# Reading a nanobody's interface on the ThiamineS protein, one substitution at a time

One arginine gives this binding site its character: it sits on a strand beside a greasy patch, offering a positive charge where most of its neighbors offer only hydrophobic surface. The target is the bacterial ThiamineS protein, and the binder is a nanobody that reaches it mainly through its third loop, CDR3. None of these binders has been made or tested in a laboratory; the structures are computed models, and every effect on binding is a prediction.

Target sequence: MDVLIPTPLHSYTGSPRVQAHGETLSGLLDDLDRQFPGIRFRIVDEQNRMRPNMRCFVNNAAVFDLGLPLKESDEVVIVQALSGG

Starting nanobody sequence: QVQLVESGGGLVQAGDSLTLSCAASGRTLGDYQFGWFRQHPGKEREFVASINWKDGRTYYADSVKGRFTISRDDVKNMVYLQMNSLKPEDTAVYYCAALRLRRDGDGFSFDEYWGQGTQVTVSS

The predicted pose of the binder on its target:
Amino acid sequence: MDVLIPTPLHSYTGSPRVQAHGETLSGLLDDLDRQFPGIRFRIVDEQNRMRPNMRCFVNNAAVFDLGLPLKESDEVVIVQALSGG
Amino acid sequence: QVQLVESGGGLVQAGDSLTLSCAASGRTLGDYQFGWFRQHPGKEREFVASINWKDGRTYYADSVKGRFTISRDDVKNMVYLQMNSLKPEDTAVYYCAALRLRRDGDGFSFDEYWGQGTQVTVSS
Repeated sequence: MDVLIPTPLHSYTGSPRVQAHGETLSGLLDDLDRQFPGIRFRIVDEQNRMRPNMRCFVNNAAVFDLGLPLKESDEVVIVQALSGG
Repeated sequence: QVQLVESGGGLVQAGDSLTLSCAASGRTLGDYQFGWFRQHPGKEREFVASINWKDGRTYYADSVKGRFTISRDDVKNMVYLQMNSLKPEDTAVYYCAALRLRRDGDGFSFDEYWGQGTQVTVSS
């Protein structure tokens, strides 16, 4: 499935858009980390919570549960906001 | 800008039901996903339930699945959380939130608004 990568993480992926797979959002993040080592930790913390300035949208809907089931037709957008404003 | 006001909290006994309401006001409410979060004393805010305003799809945390139901009234701009079979572990401050994805040129950002919270206390 298509995954849109926020600009600050392009140093890991080399591209704003990558292909990744997973039966859940957590599995998708694991697949991303296999392809681009270290990227998962930039998105979630050690307790598997999204970092305060990070959000994930699946088909334009915000997702807070890493156990959310995914389909290959889904579009995943990872967003990093500038905090404080 | 979006404003959210929660109501309906209170003290109930274990096994009771309670309905929380979130009154939303502002522009472009139809672009937002709405949800309920809760904060236990001394802990971080955790996800409870959400509803996509456009398609009505709902999502629930495992700890509330089958007991809580999120719904909306788009005429009144209200979001509700029906809480059944309440347990002492459900004791928390409940917050309503609104989120949307924003496209800004070649980038993305998001908008996020929160209510003031409403206390729910479940005694045994």

Residues are numbered sequentially along each chain, not by an antibody scheme. The arginine is target Arg55. In the starting model, binder Glu112 forms a salt bridge with it, while Leu101, Phe108 and Phe110 of CDR3 cover the strand residues around Phe57, Val77 and Val79. Framework residues Phe37 and Phe47 rest against target Phe64, and Gln33 of CDR1 hydrogen-bonds to the backbone of Ala62. Each round below altered the parent sequence, meaning the best design up to that point.

1. The first round made the substitution L101Y in CDR3. Leu101 had been nestled against target Phe57 and Val77. The L101Y form of the binder was predicted to grip the target less tightly, so the starting design remained the parent sequence. The model could not place Tyr101 reliably, so its contacts are unknown. A plausible reason is that the bulkier, partly polar tyrosine suited this hydrophobic spot less well than leucine.

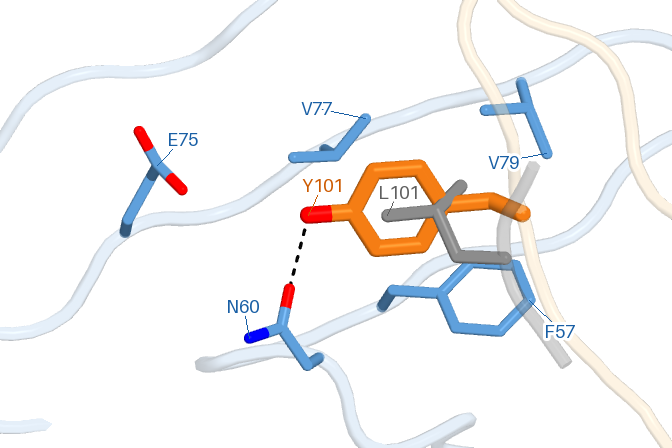
L101Y near target Phe57, Asn60 and Val77, with the old side chain in gray, the new one in orange and the target's residues in blue. Here and below, any dashes link polar atoms that lie close in one sampled model; the discussion ignores those that don't recur across predictions.

2. Next came E112L, at the far end of CDR3. Glu112 had been the salt-bridge partner of target Arg55. Following E112L, the target was predicted to be bound worse than by the parent sequence, which was kept. Leu112 made only marginal contact with Arg55, although binder Leu99 now touched Phe57. The likely reason is charge: leucine cannot pair with an arginine.

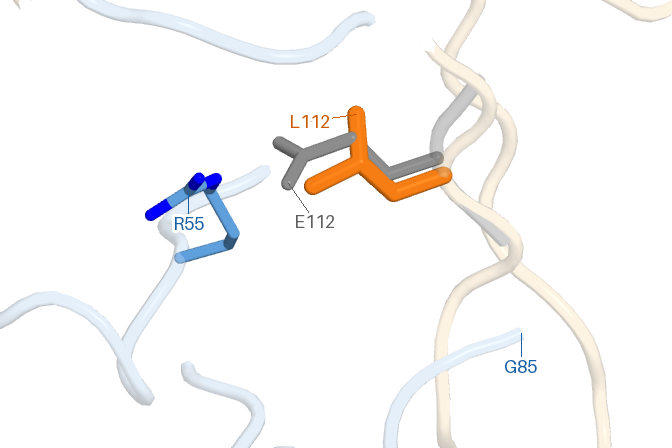
E112L beside target Arg55 and Gly85.

3. This round combined three substitutions: N52T in CDR2, and G107E and F108P in CDR3. Asn52 had only grazed target Ala61, Gly107 had no steady contact, and Phe108 had covered Leu4, Val77 and Val79. Against the parent sequence, the trio was predicted to win on binding, and it became the new parent. Thr52 still only grazed Ala61, Glu107 hydrogen-bonded to Thr7, and Pro108 kept Val77 alone. The new polar contact may have outweighed the lost hydrophobic ones, but the three changes were not separated.

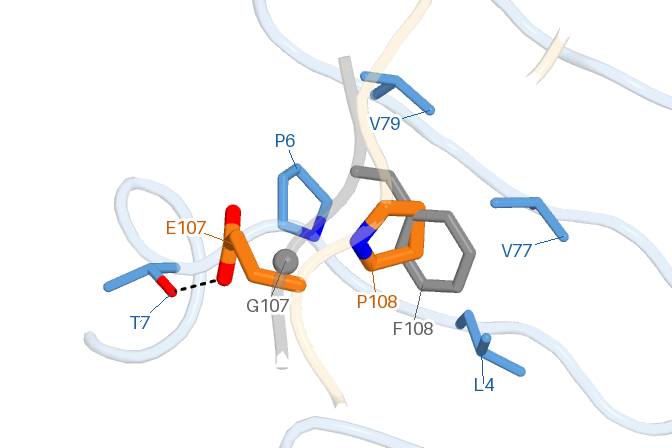
F108P and G107E near target Leu4, Thr7 and Val77.

4. Position 108 was then revisited with P108Y. Pro108 had been resting on target Val77. When P108Y was modeled, the complex was predicted to be neither stabilized nor destabilized, and proline stayed in the parent sequence. Tyr108 touched both Leu4 and Val77, but the hydrogen bond from Glu107 to Thr7 disappeared. The added hydrophobic contact and the lost polar one may roughly have cancelled.

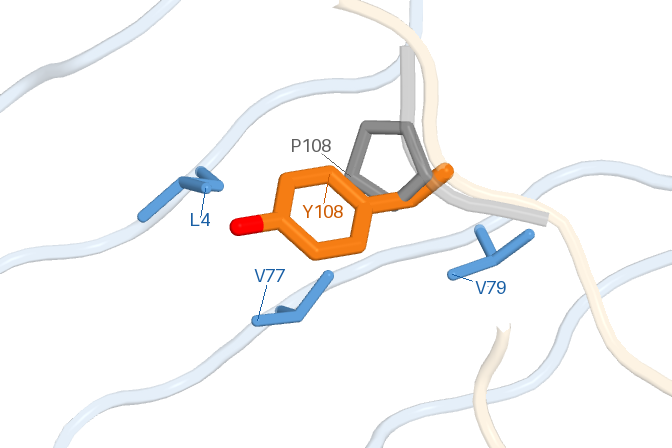
P108Y near target Leu4, Val77 and Val79.

5. The substitution L101I returned to the middle of CDR3. Leu101 now contacted target Phe57, Asn60 and Val77. With L101I, this binder was predicted to bind the target as tightly as the parent sequence, which was left unchanged. Ile101 kept all three contacts, and neighboring Pro108 also reached Leu4. Isoleucine and leucine are equally large and equally hydrophobic, which probably explains the tie.

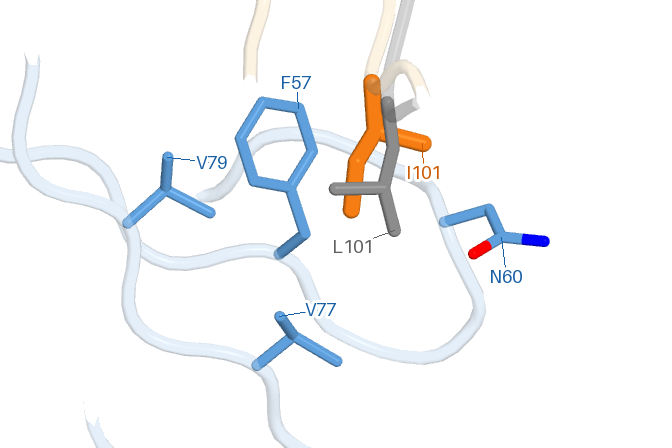
L101I against target Phe57, Asn60 and Val77.

6. At the start of CDR3, L99I exchanged one aliphatic residue for another. Leu99 had made only slight contact with target Arg55, Ala62 and Phe64. The L99I form of the binder was predicted to grip the target more tightly, and isoleucine was carried forward. Ile99 lay firmly against Arg55, Phe57 and Ala62. Since size and hydrophobicity hardly changed, the different branching of the side chain probably let it fit this surface better.

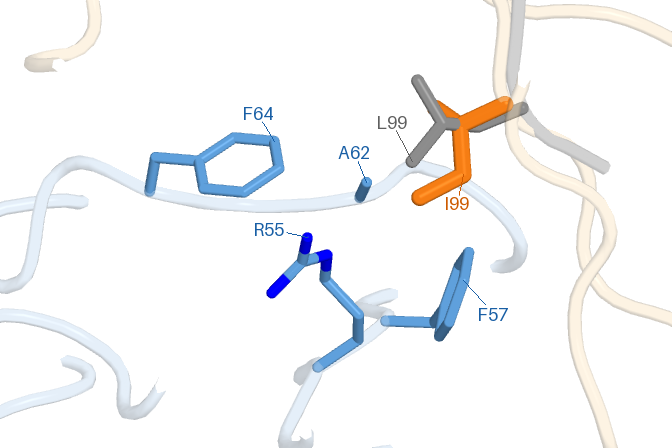
L99I near target Arg55, Phe57, Ala62 and Phe64.

7. The same position was then tested with I99T. Ile99 had been in contact with target Arg55, Phe57 and Ala62. Following I99T, the target was predicted to be bound as well as by the parent sequence, so isoleucine was retained. Thr99 still touched Phe57 and Ala62 but not Arg55, and Gln33 lost its hydrogen bond to the Ala62 backbone. The contacts alone would suggest a loss, so they do not explain the tie.

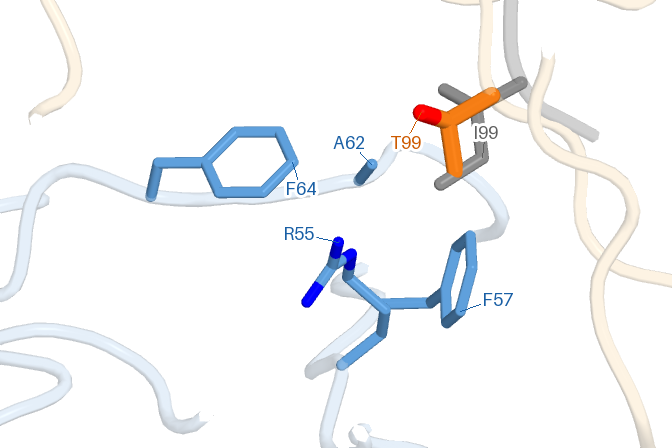
I99T near target Arg55, Phe57 and Ala62.

8. Three substitutions came together here: T52R in CDR2, with I99T and E107G in CDR3. Thr52 had grazed target Ala61, Ile99 had covered Arg55, Phe57 and Ala62, and Glu107 had lain against Thr7 while hydrogen-bonding to both its side chain and its backbone. Against the parent sequence, this combination was predicted to lose on binding, and it was set aside. Arg52 made only slight contact with Asn59 and Ala61, Thr99 kept Phe57 and Ala62, and Gly107 touched nothing steadily. Arg103 gained a hydrogen bond to Asn60. Because I99T alone had tied, the loss more likely came from T52R, E107G or the combination; glycine has no side chain to hold Thr7.

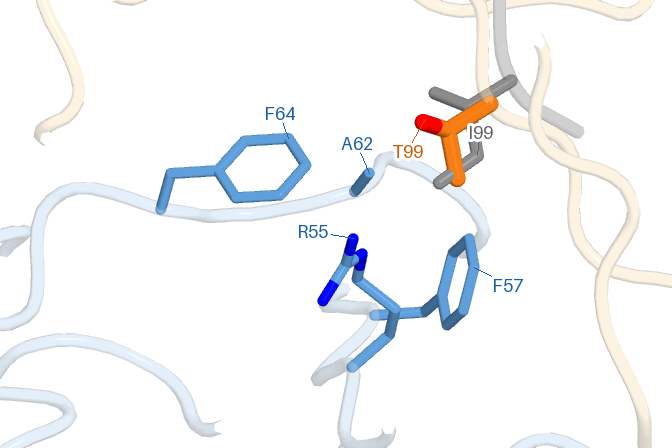
I99T, as modeled within the triple variant, near target Arg55, Phe57 and Ala62.

9. Another triple followed, all in CDR3: I99R, R103N and F110W. Ile99 had touched target Arg55, Phe57 and Ala62; Arg103 had formed a salt bridge with Glu75; and Phe110 had covered Arg55, Phe57, Val79 and Ala81. When the three were modeled together, the complex was predicted to be strongly destabilized, and the parent sequence stood. None of the new side chains could be placed reliably. I99R would put a positive charge near Arg55, and R103N removes the charge that paired with Glu75, so electrostatics may have contributed. The round cannot divide the blame.

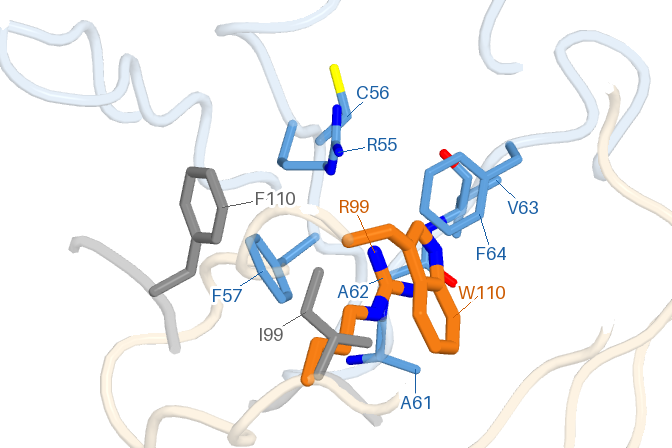
F110W and I99R laid onto the earlier design's pose, near target Arg55, Phe57, Ala62 and Phe64.

10. F110N tested the aromatic position by itself. Phe110 had been spread over target Arg55, Phe57, Val79 and Ala81. With F110N, this binder was predicted to bind the target less tightly, so phenylalanine stayed. Asn110 still touched Phe57, Val79 and Ala81 and hydrogen-bonded to the backbone of Leu82, but Ile99 shifted from Arg55 and Ala62 to Phe64. A small polar side chain probably could not replace the hydrophobic cover of phenylalanine.

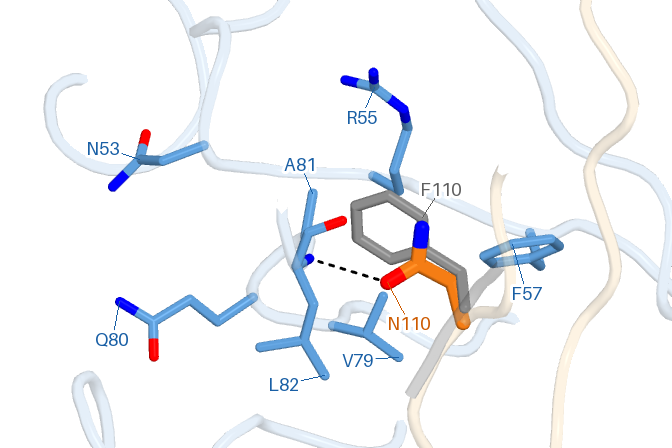
F110N near target Arg55, Phe57, Val79 and Leu82.

11. In CDR2, D55G replaced a binder residue that had no steady contact with the target. The D55G form of the binder was predicted to grip the target more tightly, and it became the parent sequence. Gly55 made no steady contact either, but nearby Trp53 now lay against target Asn60 and Ala61. The benefit was therefore probably indirect, with the smaller, uncharged residue allowing Trp53 to settle.

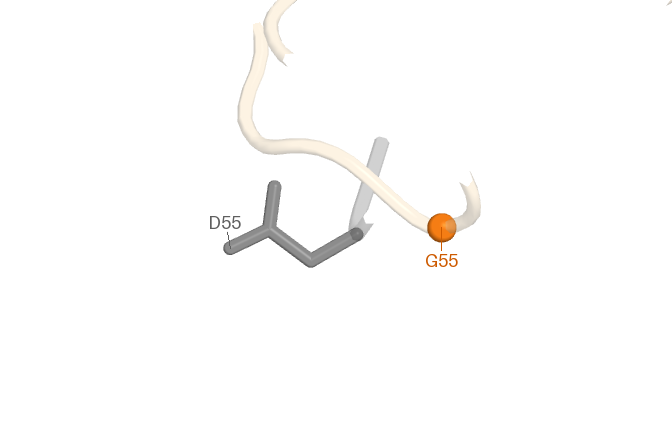
D55G in CDR2, with no target residue close enough to be drawn.

12. I99W put a large aromatic residue at the start of CDR3. Ile99 had been touching target Arg55, Phe57 and Ala62. Following I99W, the target was predicted to be bound as well as by the parent sequence, and isoleucine was kept. Trp99 contacted Ala62 and Phe64 instead, giving up Arg55 and Phe57. One hydrophobic surface may simply have been traded for another.

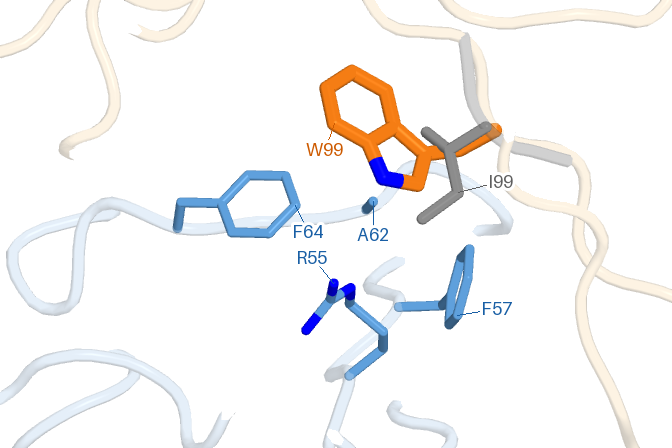
I99W near target Arg55, Phe57, Ala62 and Phe64.

13. L101I was tried again, now alongside Gly55. Leu101 had been in contact with target Phe57 and Asn60. Against the parent sequence, L101I was predicted to tie on binding, and leucine remained. Ile101 touched Phe57, Asn60 and Val77. Elsewhere, Glu44 formed a salt bridge with Arg49, Arg103 hydrogen-bonded to Asn60, and Glu107 met Pro6. These additions did not register as a gain, and the contacts do not show why.

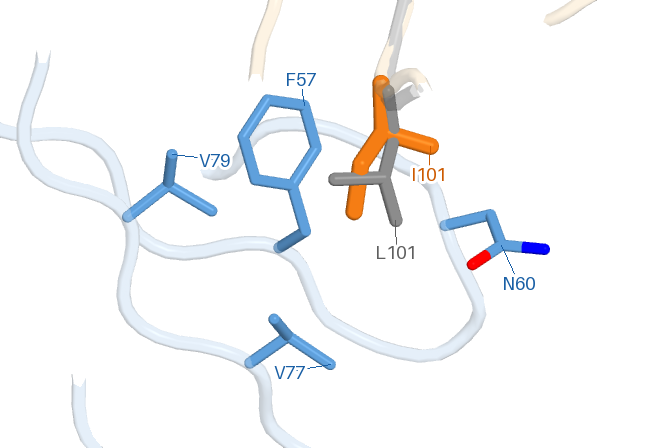
L101I, in the D55G background, near target Phe57, Asn60 and Val77.

14. P108L placed an aliphatic residue where Pro108 had rested on target Val77. When P108L was modeled, the complex was predicted to be destabilized, and proline was retained. Leu108 reached both Leu4 and Val77, and Arg103 gained a hydrogen bond to Asn60. However, Glu107 lost its hydrogen bonds to Thr7, and Glu44 moved off Arg49. Those losses may have mattered, but P108Y had also cost the Thr7 bond and still tied, so the explanation is incomplete.

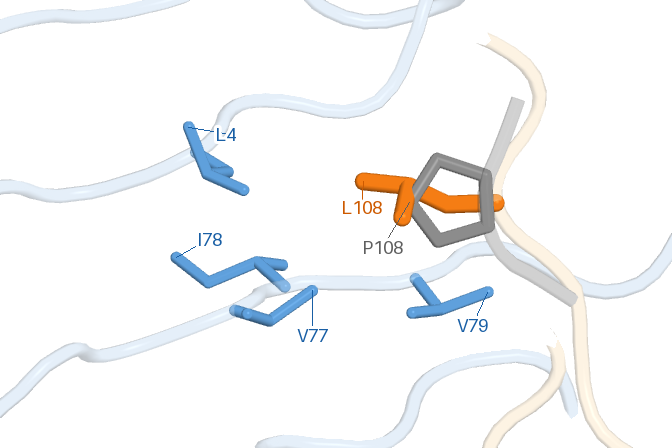
P108L near target Leu4, Val77 and Val79.

15. E112V again replaced the acid that had formed a salt bridge with target Arg55. With E112V, this binder was predicted to bind the target far less tightly, so glutamate stayed. Val112 only brushed Gly85, and Glu44 no longer touched Arg49. As with leucine, an uncharged side chain probably left Arg55 without its partner.

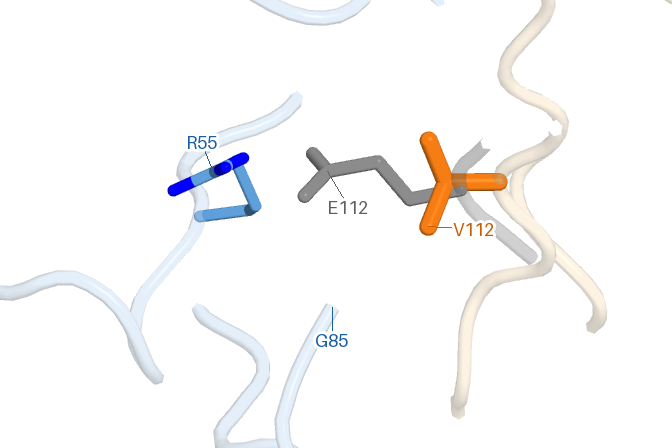
E112V beside target Arg55 and Gly85.

16. This round joined T52L in CDR2 with R103N and E112D in CDR3. Thr52 had grazed target Ala61, Arg103 had been paired with Glu75 while lying close to the like-charged Arg17, and Glu112 had held Arg55. The triple form of the binder was predicted to grip the target far less tightly, and the parent sequence was unchanged. Leu52 rested on Ala61 and Asp112 kept the salt bridge, but Asn103 had no steady contact. Trp53 lost Asn60 and Ala61, Glu44 left Arg49, and Ile99 gained Phe64. Losing the charge pair with Glu75 may have contributed, though no single change can be held responsible.

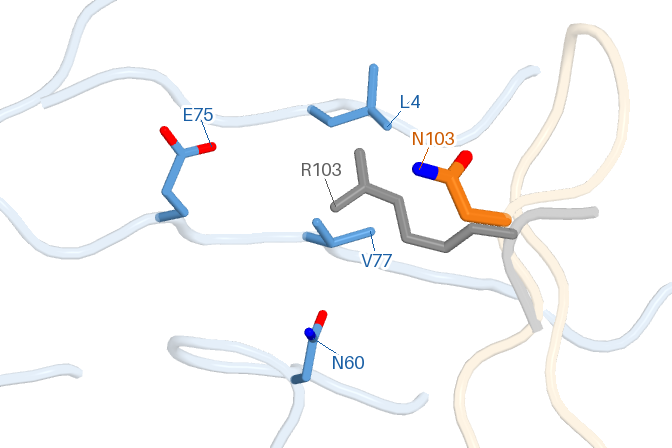
R103N near target Leu4, Asn60, Glu75 and Val77.

The best design overall was the parent sequence established by D55G. It carries N52T, D55G, L99I, G107E and F108P, and is predicted to bind far better than the starting nanobody.

Final nanobody sequence: QVQLVESGGGLVQAGDSLTLSCAASGRTLGDYQFGWFRQHPGKEREFVASITWKGGRTYYADSVKGRFTISRDDVKNMVYLQMNSLKPEDTAVYYCAAIRLRRDGDEPSFDEYWGQGTQVTVSS

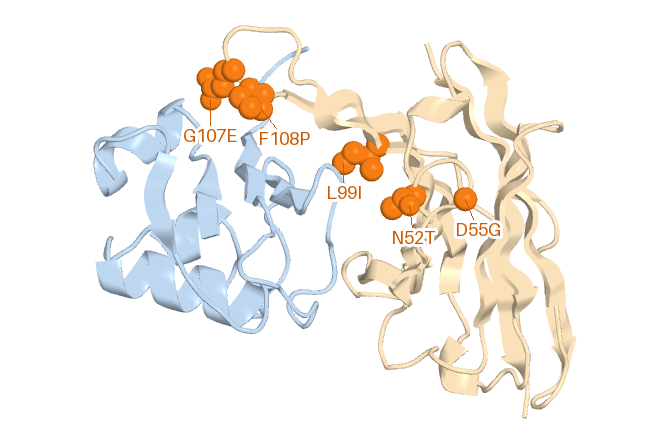
The whole final complex, with the target in pale blue, the binder in pale orange and the side chains that differ from the start as orange spheres.

What does this target want from a binder? The predictions favor an acid opposite target Arg55. Glutamate at binder position 112 served best, and both hydrophobic replacements lost; aspartate kept the salt bridge but was tried only within a losing combination. They also favor phenylalanine at 110, over Phe57, Val79 and Ala81. Asparagine was worse there, while tryptophan was never tested alone.

Position 101 favors leucine or isoleucine over tyrosine. Position 99 favors isoleucine over leucine, but tolerated threonine and tryptophan; arginine there appeared only in a badly losing combination. At 108, proline and tyrosine were comparable and leucine was worse.

Around the edge, Glu107 can hold Thr7 and Arg103 can pair with Glu75. Both look worth keeping, although their value was seen only in combined changes. Glycine at 55 is favored too, a reminder that a residue without contacts can still affect its neighbors. Gln33, Phe37 and Phe47 also help form the modeled interface, but they were never varied, so their importance remains untested.

The main things to avoid are leaving Arg55 without an opposite charge and replacing the hydrophobic cover at 110 with a small polar residue. More contacts alone are a poor guide: several substitutions gained them without any predicted improvement.